Researcher: The exposed face of a beta sheet poses an awkward chemical problem: greasy side chains lie among charged and polar ones, and covering the first can strip water from the others. Our target is such a surface, on the RanBD1 domain of Ran-binding protein 3 from Pongo abelii.

The target sequence is: KATARKCLLEKVEVITGEEAESNVLQMQCKLFVFDKTSQSWVERGRGLLRLNDMASTDDGTLQSRLVMRTQGSLRLILNTKLWAQMQIDKASEKSIRITAMDTEDQVVKVFLISASSKDTGQLYAALHHRILALRSRVEQE

The starting minibinder, 92 residues long, is: SDLEDLIEAAEIQIAFLAARAVPVAPGEKNPDGNVFTRENDLSPAERRRIRAKIRRLRRILAALRRRFRQGEVISRRTFRRILRRMMRIVNQ

Predicted starting complex, target first:
Amino acid sequence: KATARKCLLEKVEVITGEEAESNVLQMQCKLFVFDKTSQSWVERGRGLLRLNDMASTDDGTLQSRLVMRTQGSLRLILNTKLWAQMQIDKASEKSIRITAMDTEDQVVKVFLISASSKDTGQLYAALHHRILALRSRVEQE
Amino acid sequence: SDLEDLIEAAEIQIAFLAARAVPVAPGEKNPDGNVFTRENDLSPAERRRIRAKIRRLRRILAALRRRFRQGEVISRRTFRRILRRMMRIVNQ
């Protein structure tokens, strides 16, 4: 909690500044959060998801985040940095499960991202590559 | 505390595995009336493997809760070792 959540909490408040980041991909998708009580997926919204790269302010190494806003209202419903212990998997040809900071209560939860097969595949590959790179850096210290 | 952090980490990993066992059900309605169709359900063998991982993590979680109730303080080396063990269980 503290190690992963503290790092996320310290950076989650940065919503502005996407113009200073390199957009790697963007896609239309639906976002669901896993509700542990009902054991089901609850929809949070639909809109545009962006994967952005940036240089770390500490040492200039590559950092990345996922940012998603609802269509129309542009409400921020996902804003999470990628980190080495982040879990991802391809739930189906059209969906990806991730662990990420929830903007509603600042708690790490499980989300489902649902999109076209093409977009899902591209997002998964991009996330997987970046998470592997992060894990490699942690192992080398 | 470091034990509280591990307890939360275990709870998150169990939730992630539990979410994998719930079918993505494209044909089922969600509370707001949207429909999506079930696809790519896990095989019975895959479900058994996930349940086994959850059981292992629950045993770790129970032990962590006992140590926490007893007021134990763990080293950062022990913290990292337990975290890595949990991550290996999830990712196998």
């Amino acid at each position: 909690k503290a190690t992963a959540r503290k790092c996320l909490l310290e950076k989650v408040e940065v919503i502005t500044g996407e113009e200073a980041e390199s957009n790697v991909l963007q896609m239309q998708c639906k976002l669901f959060v896993f509700d542990k009580t009902s054991q089901s997926w609850v929809e949070r919204g639909r809109g545009l998801l962006r994967l952005n790269d940036m240089a770390s302010t500490d040492d200039g190494t590559l950092q990345s985040r996922l940012v998603m806003r609802t269509q129309g209202s542009l409400r921020l419903i996902l804003n999470t940095k990628l980190w080495a212990q982040m879990q991802i998997d391809k739930a189906s040809e059209k969906s990806i499960r991730i662990t990420a900071m929830d903007t509603e209560d600042q708690v790490v939860k499980v989300f489902l991202i649902s999109a076209s097969s093409k977009d899902t595949g591209q997002l998964y590959a991009a996330l997987h590559h970046r998470i592997l790179a992060l894990r490699s850096r942690v192992e080398q210290e | 505390s470091d034990l509280e952090d591990l307890i939360e980490a275990a709870e998150i990993q169990i939730a992630f595995l539990a979410a994998r066992a719930v079918p993505v059900a494209p044909g089922e309605k969600n509370p707001d009336g949207n429909v999506f169709t079930r696809e790519n359900d896990l095989s019975p063998a895959e479900r058994r493997r996930i349940r086994a991982k959850i059981r292992r993590l629950r045993r770790i979680l129970a032990a962590l809760r006992r140590r926490f109730r007893q007021g134990e303080v763990i080293s950062r080396r022990t913290f990292r070792r337990i975290l890595r063990r949990m991550m290996r269980i999830v990712n196998q």

What does N91Q, in the binder's third helix, do?

Modeller: Predicted affinity is essentially unchanged. All structures and outcomes here are computed, with no experimental confirmation. Asn91 only grazes the target's Gln87 and Arg135, and the longer glutamine grazes just Arg135 in a shifted pose. The starting design remains the baseline, the best design so far, on which each candidate is built.

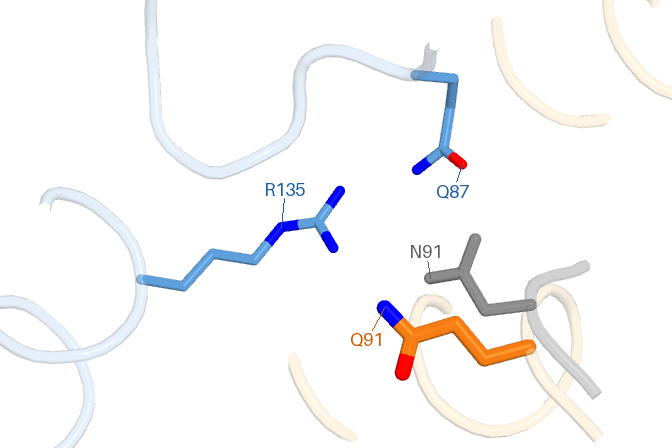
N91Q is shown with target Gln87 and Arg135, with the old side chain gray, the new one orange and target residues blue. Here and below, any dashes link polar atoms that lie close in one sampled model; some don't hold up in repeat predictions, and the text doesn't count them.

Researcher: What about A15T, in the first helix?

Modeller: Predicted affinity is much higher. Alanine scarcely reaches the target's Phe34, Lys36 and Val110, whereas threonine rests against all three. Binder Ile12 also gains target Lys109, though Ala19 loses target Val110. The small branched side chain probably fills space that alanine leaves empty. Thr15 joins the baseline.

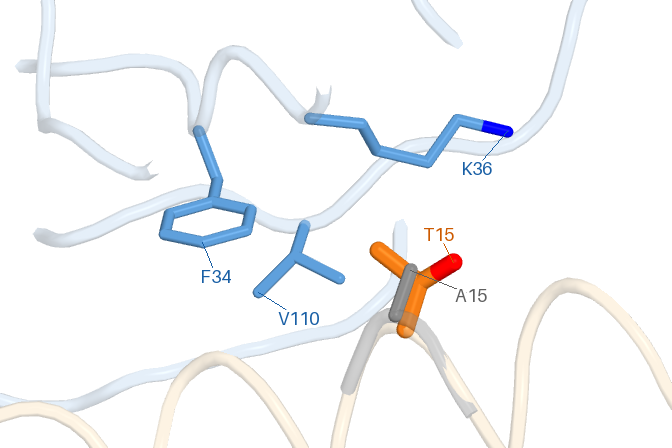
A15T is shown with target Phe34, Lys36 and Val110.

Researcher: And A9L in that helix, with D41Y in the loop after it?

Modeller: This is a better predicted binder, and both mutations are kept. Leu9 reaches target Gln85, where alanine has no steady partner. Neither Asp41 nor Tyr41 makes a lasting contact at this stage. The pose shifts, and binder Val90 replaces Gln13 against target Gln87. The leucine's packing may help, but the effects of the two mutations cannot be separated.

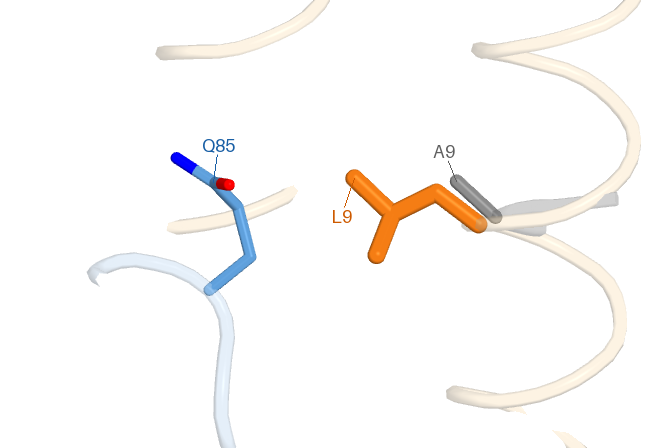
A9L is shown with target Gln85.

Researcher: How does R20Y, in the first helix, fare?

Modeller: Predicted affinity is lower, so the baseline stands. Arg20 forms a salt bridge with target Asp89 while lying near the like-charged Arg97. Tyrosine still touches both, but removes the attraction along with the repulsion, and the pose moves. A rigid aromatic ring may fit poorly against this charged pair.

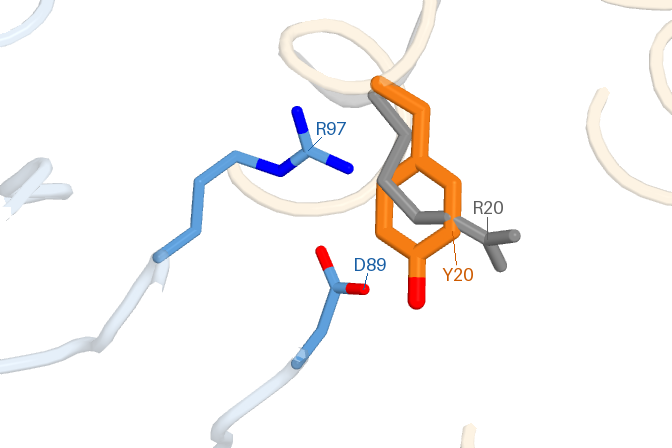
R20Y is shown with target Asp89 and Arg97.

Researcher: What follows from E39H, in the binder's loop?

Modeller: Predicted affinity stays level. Neither glutamate nor histidine holds a steady contact with the target. The shifted pose adds contacts from the first helix, but they bring no net benefit, and the mutation is left behind.

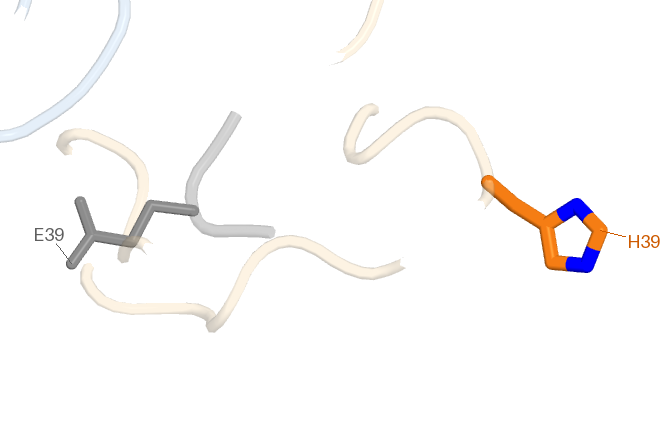
E39H is shown with the old binder laid onto the new pose and no target residue near enough to draw.

Researcher: And F16N, in the first helix?

Modeller: That candidate is a far poorer predicted binder. Phe16 lies across the target's Gln87, Ile88, Asp89, Arg97, Ile98, Thr99 and Val110. With asparagine, the binder cannot be placed reliably, so its contacts are uncertain. A small polar amide presumably cannot replace a ring that covers both hydrophobic residues and the carbon portions of polar ones. Phe16 stays.

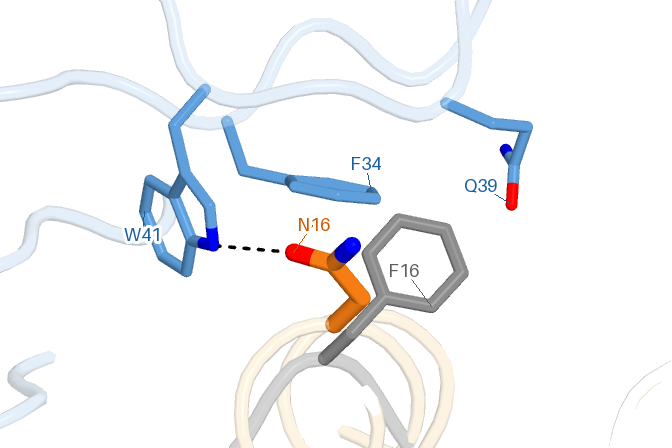
F16N is shown with target Phe34, Gln39 and Trp41, with the old binder laid onto the new pose.

Researcher: What if that helix takes A18Q and R20A together?

Modeller: Predicted affinity is higher, and this becomes the baseline. Gln18 brushes target Phe34 and Gln39, where alanine has no steady contact. Ala20 gives up the salt bridge to target Asp89 and only skims Arg97, with no like charge to repel it. In the shifted pose, binder Ala19 meets target Val110, Ala25 meets target Phe32, and Glu28 hydrogen-bonds to target Ser92. Less bulk at position 20 may let the helix and loop settle, although Gln18 could also contribute.

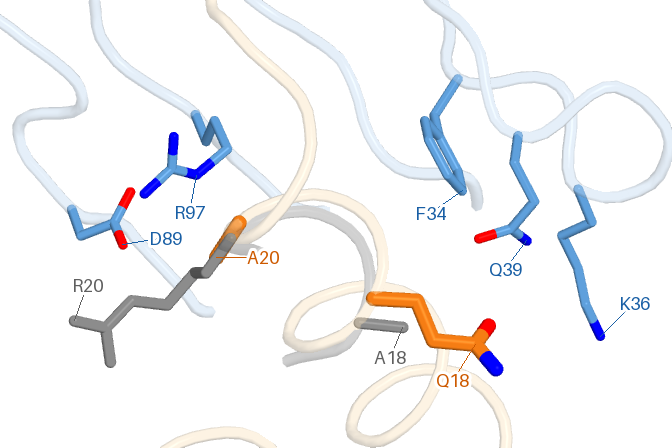
R20A and A18Q are shown with target Phe34, Lys36, Gln39, Asp89 and Arg97.

Researcher: How about R80K, in the third helix?

Modeller: There is no appreciable change in predicted affinity. Lysine forms a salt bridge with target Glu141, whereas arginine has no regular partner. An exposed ion pair often gains little over contact with water, which may apply here. The baseline keeps Arg80.

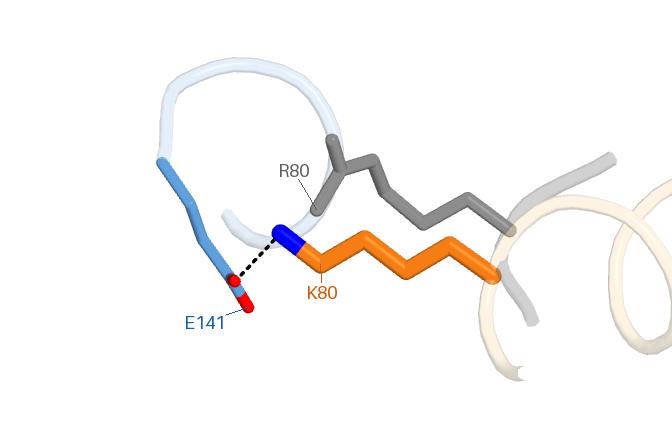
R80K is shown with target Glu141.

Researcher: What happens with F16V plus Y41E?

Modeller: Predicted affinity is much lower, and neither is kept. Of the broad target patch under Phe16, valine retains only Val110. In the current baseline, binder Tyr41 hydrogen-bonds to target Arg97 and the backbone of Ala91, and glutamate loses both bonds. The pose also shifts, costing binder Leu9 and Ile12 some packing. Either mutation, or both, could be responsible.

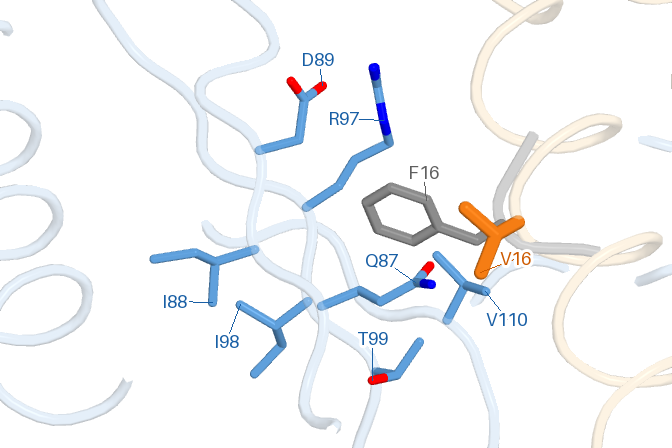
F16V is shown with target residues including Gln87, Arg97, Thr99 and Val110.

Researcher: And L83I, in the third helix?

Modeller: The candidate is a comparable predicted binder. Both isomers lean on target Gln85, so this contact seems indifferent to where the side chain branches. Leu83 remains.

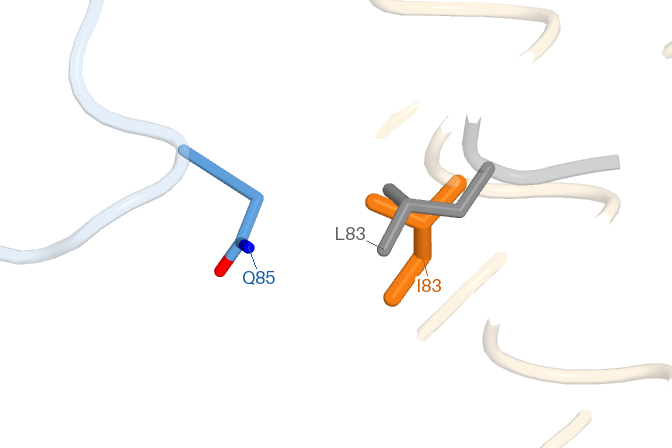
L83I is shown with target Gln85.

Researcher: What does A20W do?

Modeller: It makes a much poorer predicted binder. Unlike alanine, tryptophan presses against target Asp89 and Arg97 and hydrogen-bonds to Asp89. Yet binder Phe16 loses target Ile88, and the loop's Ala25 and Glu28 lose target Phe32 and Ser92. Together with the tyrosine result, this suggests that a large ring here costs more in overall fit than it gains locally. Ala20 stays.

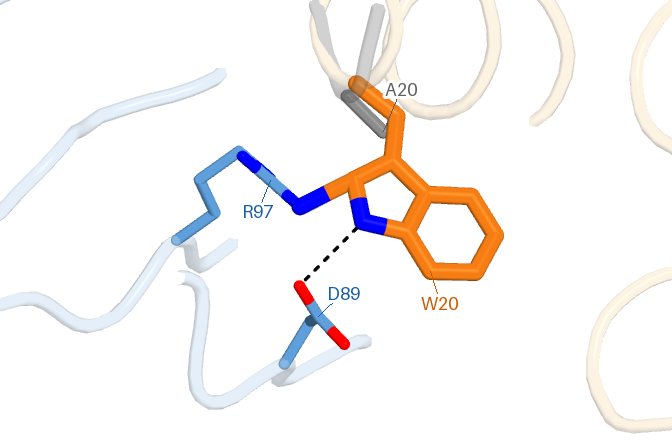
A20W is shown with target Asp89 and Arg97.

Researcher: How does F16N behave on the present baseline?

Modeller: Predicted affinity is lower again, though less drastically. Asparagine hydrogen-bonds to target Arg97 and touches Thr99 and Val110, but leaves the rest of the ring's footprint uncovered. Binder Tyr41 also loses its bond to target Arg97. The new polar contact apparently cannot repay the lost packing, and Phe16 is retained.

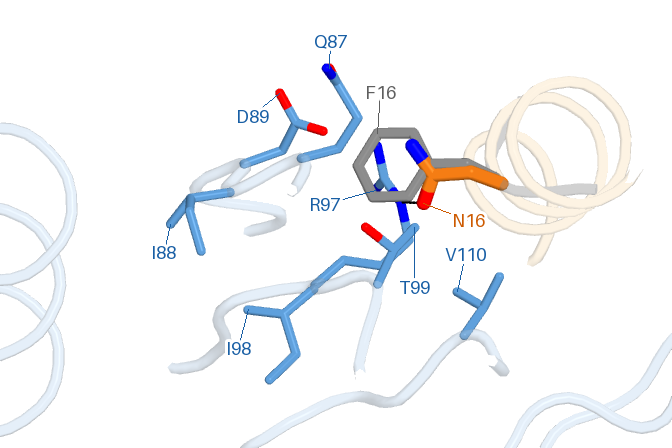
F16N is shown with target residues including Asp89, Arg97, Thr99 and Val110.

Researcher: And T15W, next door?

Modeller: Predicted affinity is far lower. Tryptophan keeps threonine's target partners, Phe34, Lys36 and Val110, and adds Lys109. Meanwhile binder Ile12 loses that lysine and Ala25 loses target Phe32. The contacts alone do not explain so large a drop, but the site plausibly has room for a little more than alanine and much less than an indole ring. The baseline keeps threonine.

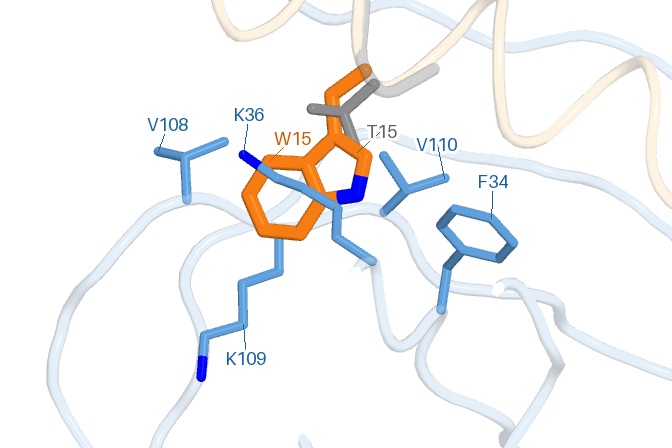
T15W is shown with target Phe34, Lys36, Val108, Lys109 and Val110.

Researcher: What about A25T, in the loop?

Modeller: This is a poorer predicted binder and is set aside. Alanine's methyl group sits against target Phe32, while threonine leaves that ring and merely grazes target Ser92. The hydrogen bonds from binder Glu28 to target Ser92 and from Tyr41 to target Arg97 disappear too, suggesting that the branched, polar side chain rearranges the loop.

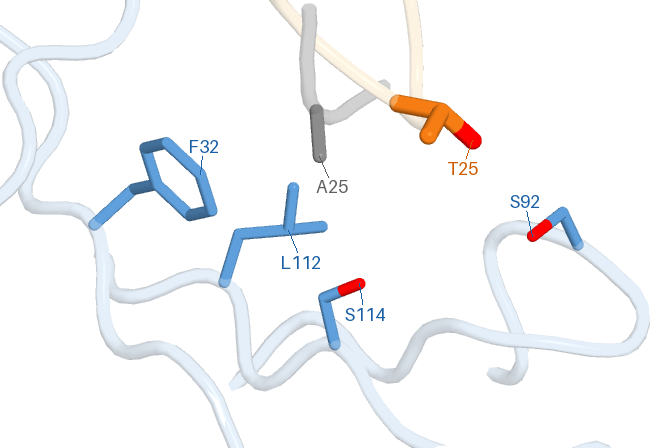
A25T is shown with target Phe32, Ser92, Leu112 and Ser114.

Researcher: How does F16H fare alongside the loop mutation P23M?

Modeller: The pair gives much lower predicted affinity. Histidine hydrogen-bonds to target Asp89, but its smaller, more polar ring keeps packing only with Gln87 and Thr99. Binder Pro23 has a backbone hydrogen bond to target Trp41, whereas methionine has no steady contact, perhaps because proline holds the backbone in position. The pose shifts, and the loss cannot be assigned to one mutation. Neither is carried forward.

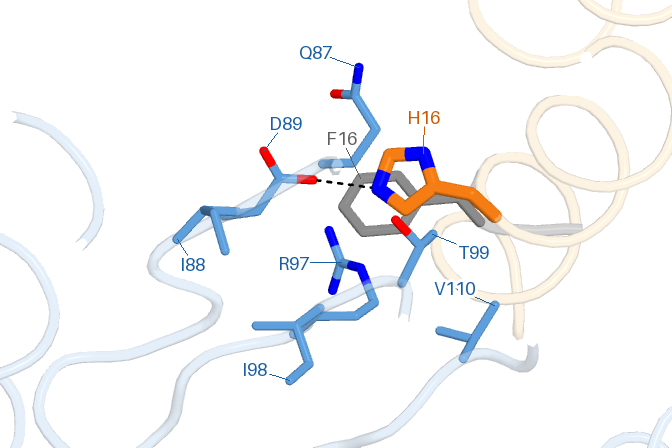
F16H is shown with target residues including Gln87, Asp89 and Thr99.

Researcher: And V24W, in the same loop?

Modeller: Predicted affinity is lower, so the baseline holds. Valine contacts target Ala91 and Leu112, while tryptophan spreads over target Phe32, Trp41, Leu112 and Ser114. Binder Ala25 and Glu28 lose target Phe32 and Ser92, so the large ring may win its contacts by displacing its neighbours.

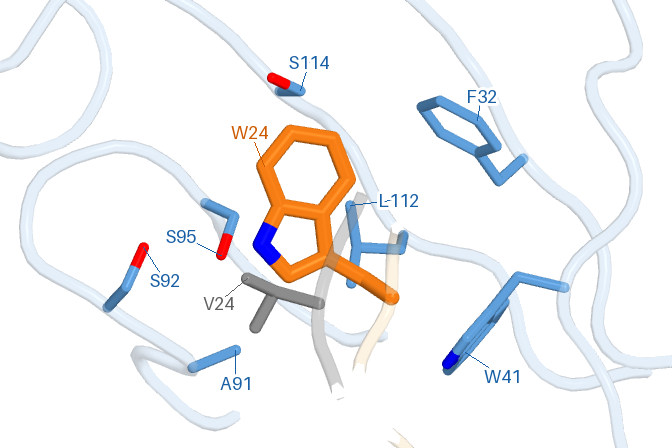
V24W is shown with target residues including Phe32, Trp41, Leu112 and Ser114.

Researcher: What about V24P?

Modeller: It yields a better predicted binder and becomes the baseline. Proline trades valine's packing for light touches on target Trp41, Ala91, Ser92, Ser95 and Leu112, and binder Ala19 loses target Val110. These contacts do not account for the gain. One possibility is that proline restricts the loop to a shape suited to binding.

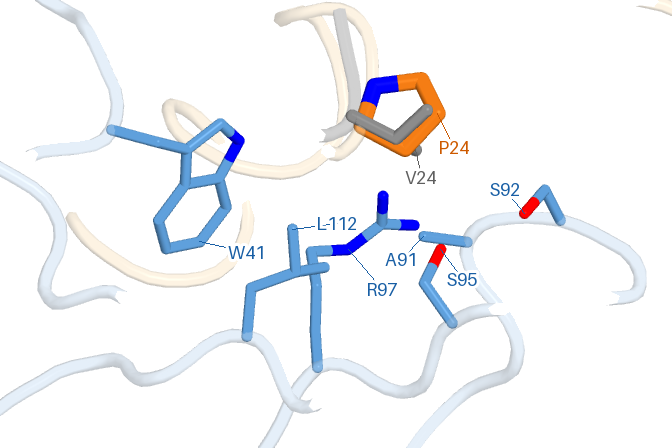
V24P is shown with target residues including Trp41, Ala91, Ser92 and Leu112.

Researcher: What comes of A19V in the first helix with L83H in the third?

Modeller: Predicted affinity is much lower, and both are dropped. Ala19 nestles against target Phe34 and Trp41, but valine keeps only Phe34. His83 preserves leucine's contact with target Gln85 and adds a hydrogen bond. The pose shifts, with binder Leu9, Ile12 and Thr15 each losing a partner. Valine may wedge the helix away from the sheet, though a cost from histidine cannot be excluded.

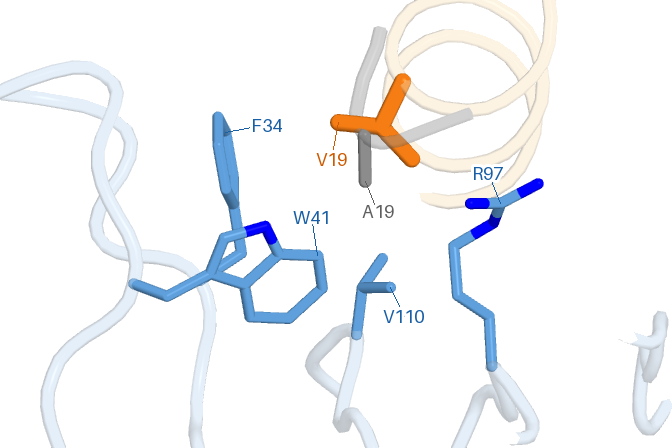
A19V is shown with target Phe34, Trp41, Arg97 and Val110.

Researcher: And F16Y with A25P?

Modeller: The candidate is a poorer predicted binder, leaving the baseline in place. Tyrosine hydrogen-bonds to target Asp89 and retains Gln87, Arg97, Thr99 and Val110, but loses Ile88 and Ile98. Pro25 keeps alanine's contact with target Phe32 and adds Trp41 and Leu112. Accommodating the tyrosine hydroxyl or stiffening the loop at this point could be costly, and this pair cannot tell us which.

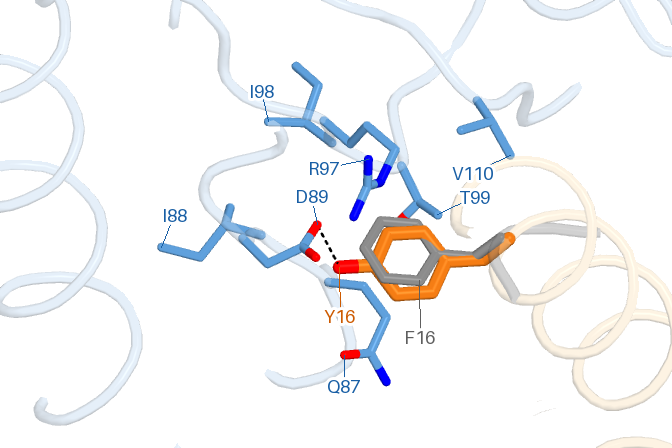
F16Y is shown with target residues including Ile88, Asp89, Arg97 and Ile98.

Researcher: Which design is best overall?

Modeller: The one carrying A9L, A15T, A18Q, R20A, V24P and D41Y. Its predicted affinity is far higher than that of the start, and its interface is modelled with confidence.

Its sequence is: SDLEDLIELAEIQITFLQAAAVPPAPGEKNPDGNVFTRENYLSPAERRRIRAKIRRLRRILAALRRRFRQGEVISRRTFRRILRRMMRIVNQ

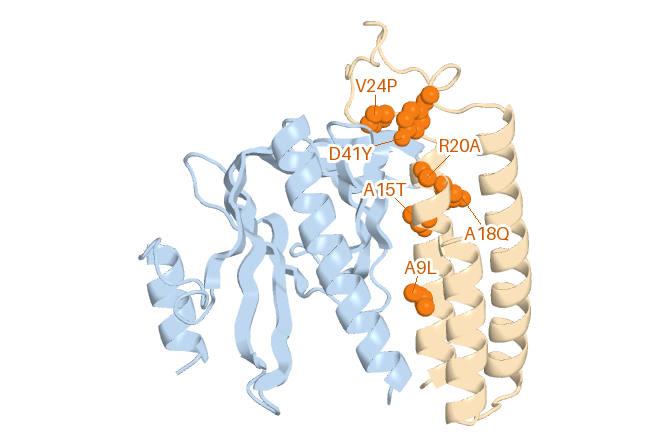
The final complex is shown with the target pale blue, the binder pale orange and the side chains that differ from the start as orange spheres.

Researcher: So what does this target want from a binder?

Modeller: The predictions favor a helix laid closely on the sheet, with binder Phe16 covering the patch around target Ile88, Arg97, Thr99 and Val110. Binder Ile12 adds hydrophobic packing beside it, and position 15 suits a modest side chain, threonine, against target Phe34, Lys36 and Val110. Alanine is favored at binder positions 19 and 20, though that evidence rests partly on paired mutations. The binder's aliphatic Leu9, Leu83, Met87 and Val90 cover target Gln85 and Gln87.

In the binder's loop, the predictions favor compact residues: Pro23 with its backbone bonded to target Trp41, Pro24 beside it, and Ala25 against target Phe32. Binder Glu28 and Tyr41 supply hydrogen bonds to target Ser92, Ala91 and Arg97.

They argue against tryptophan at binder positions 15 and 24, large aromatics at 20, threonine at 25, and smaller or more polar replacements for Phe16. On this surface, an extra contact tends not to raise predicted affinity when neighbouring residues lose theirs.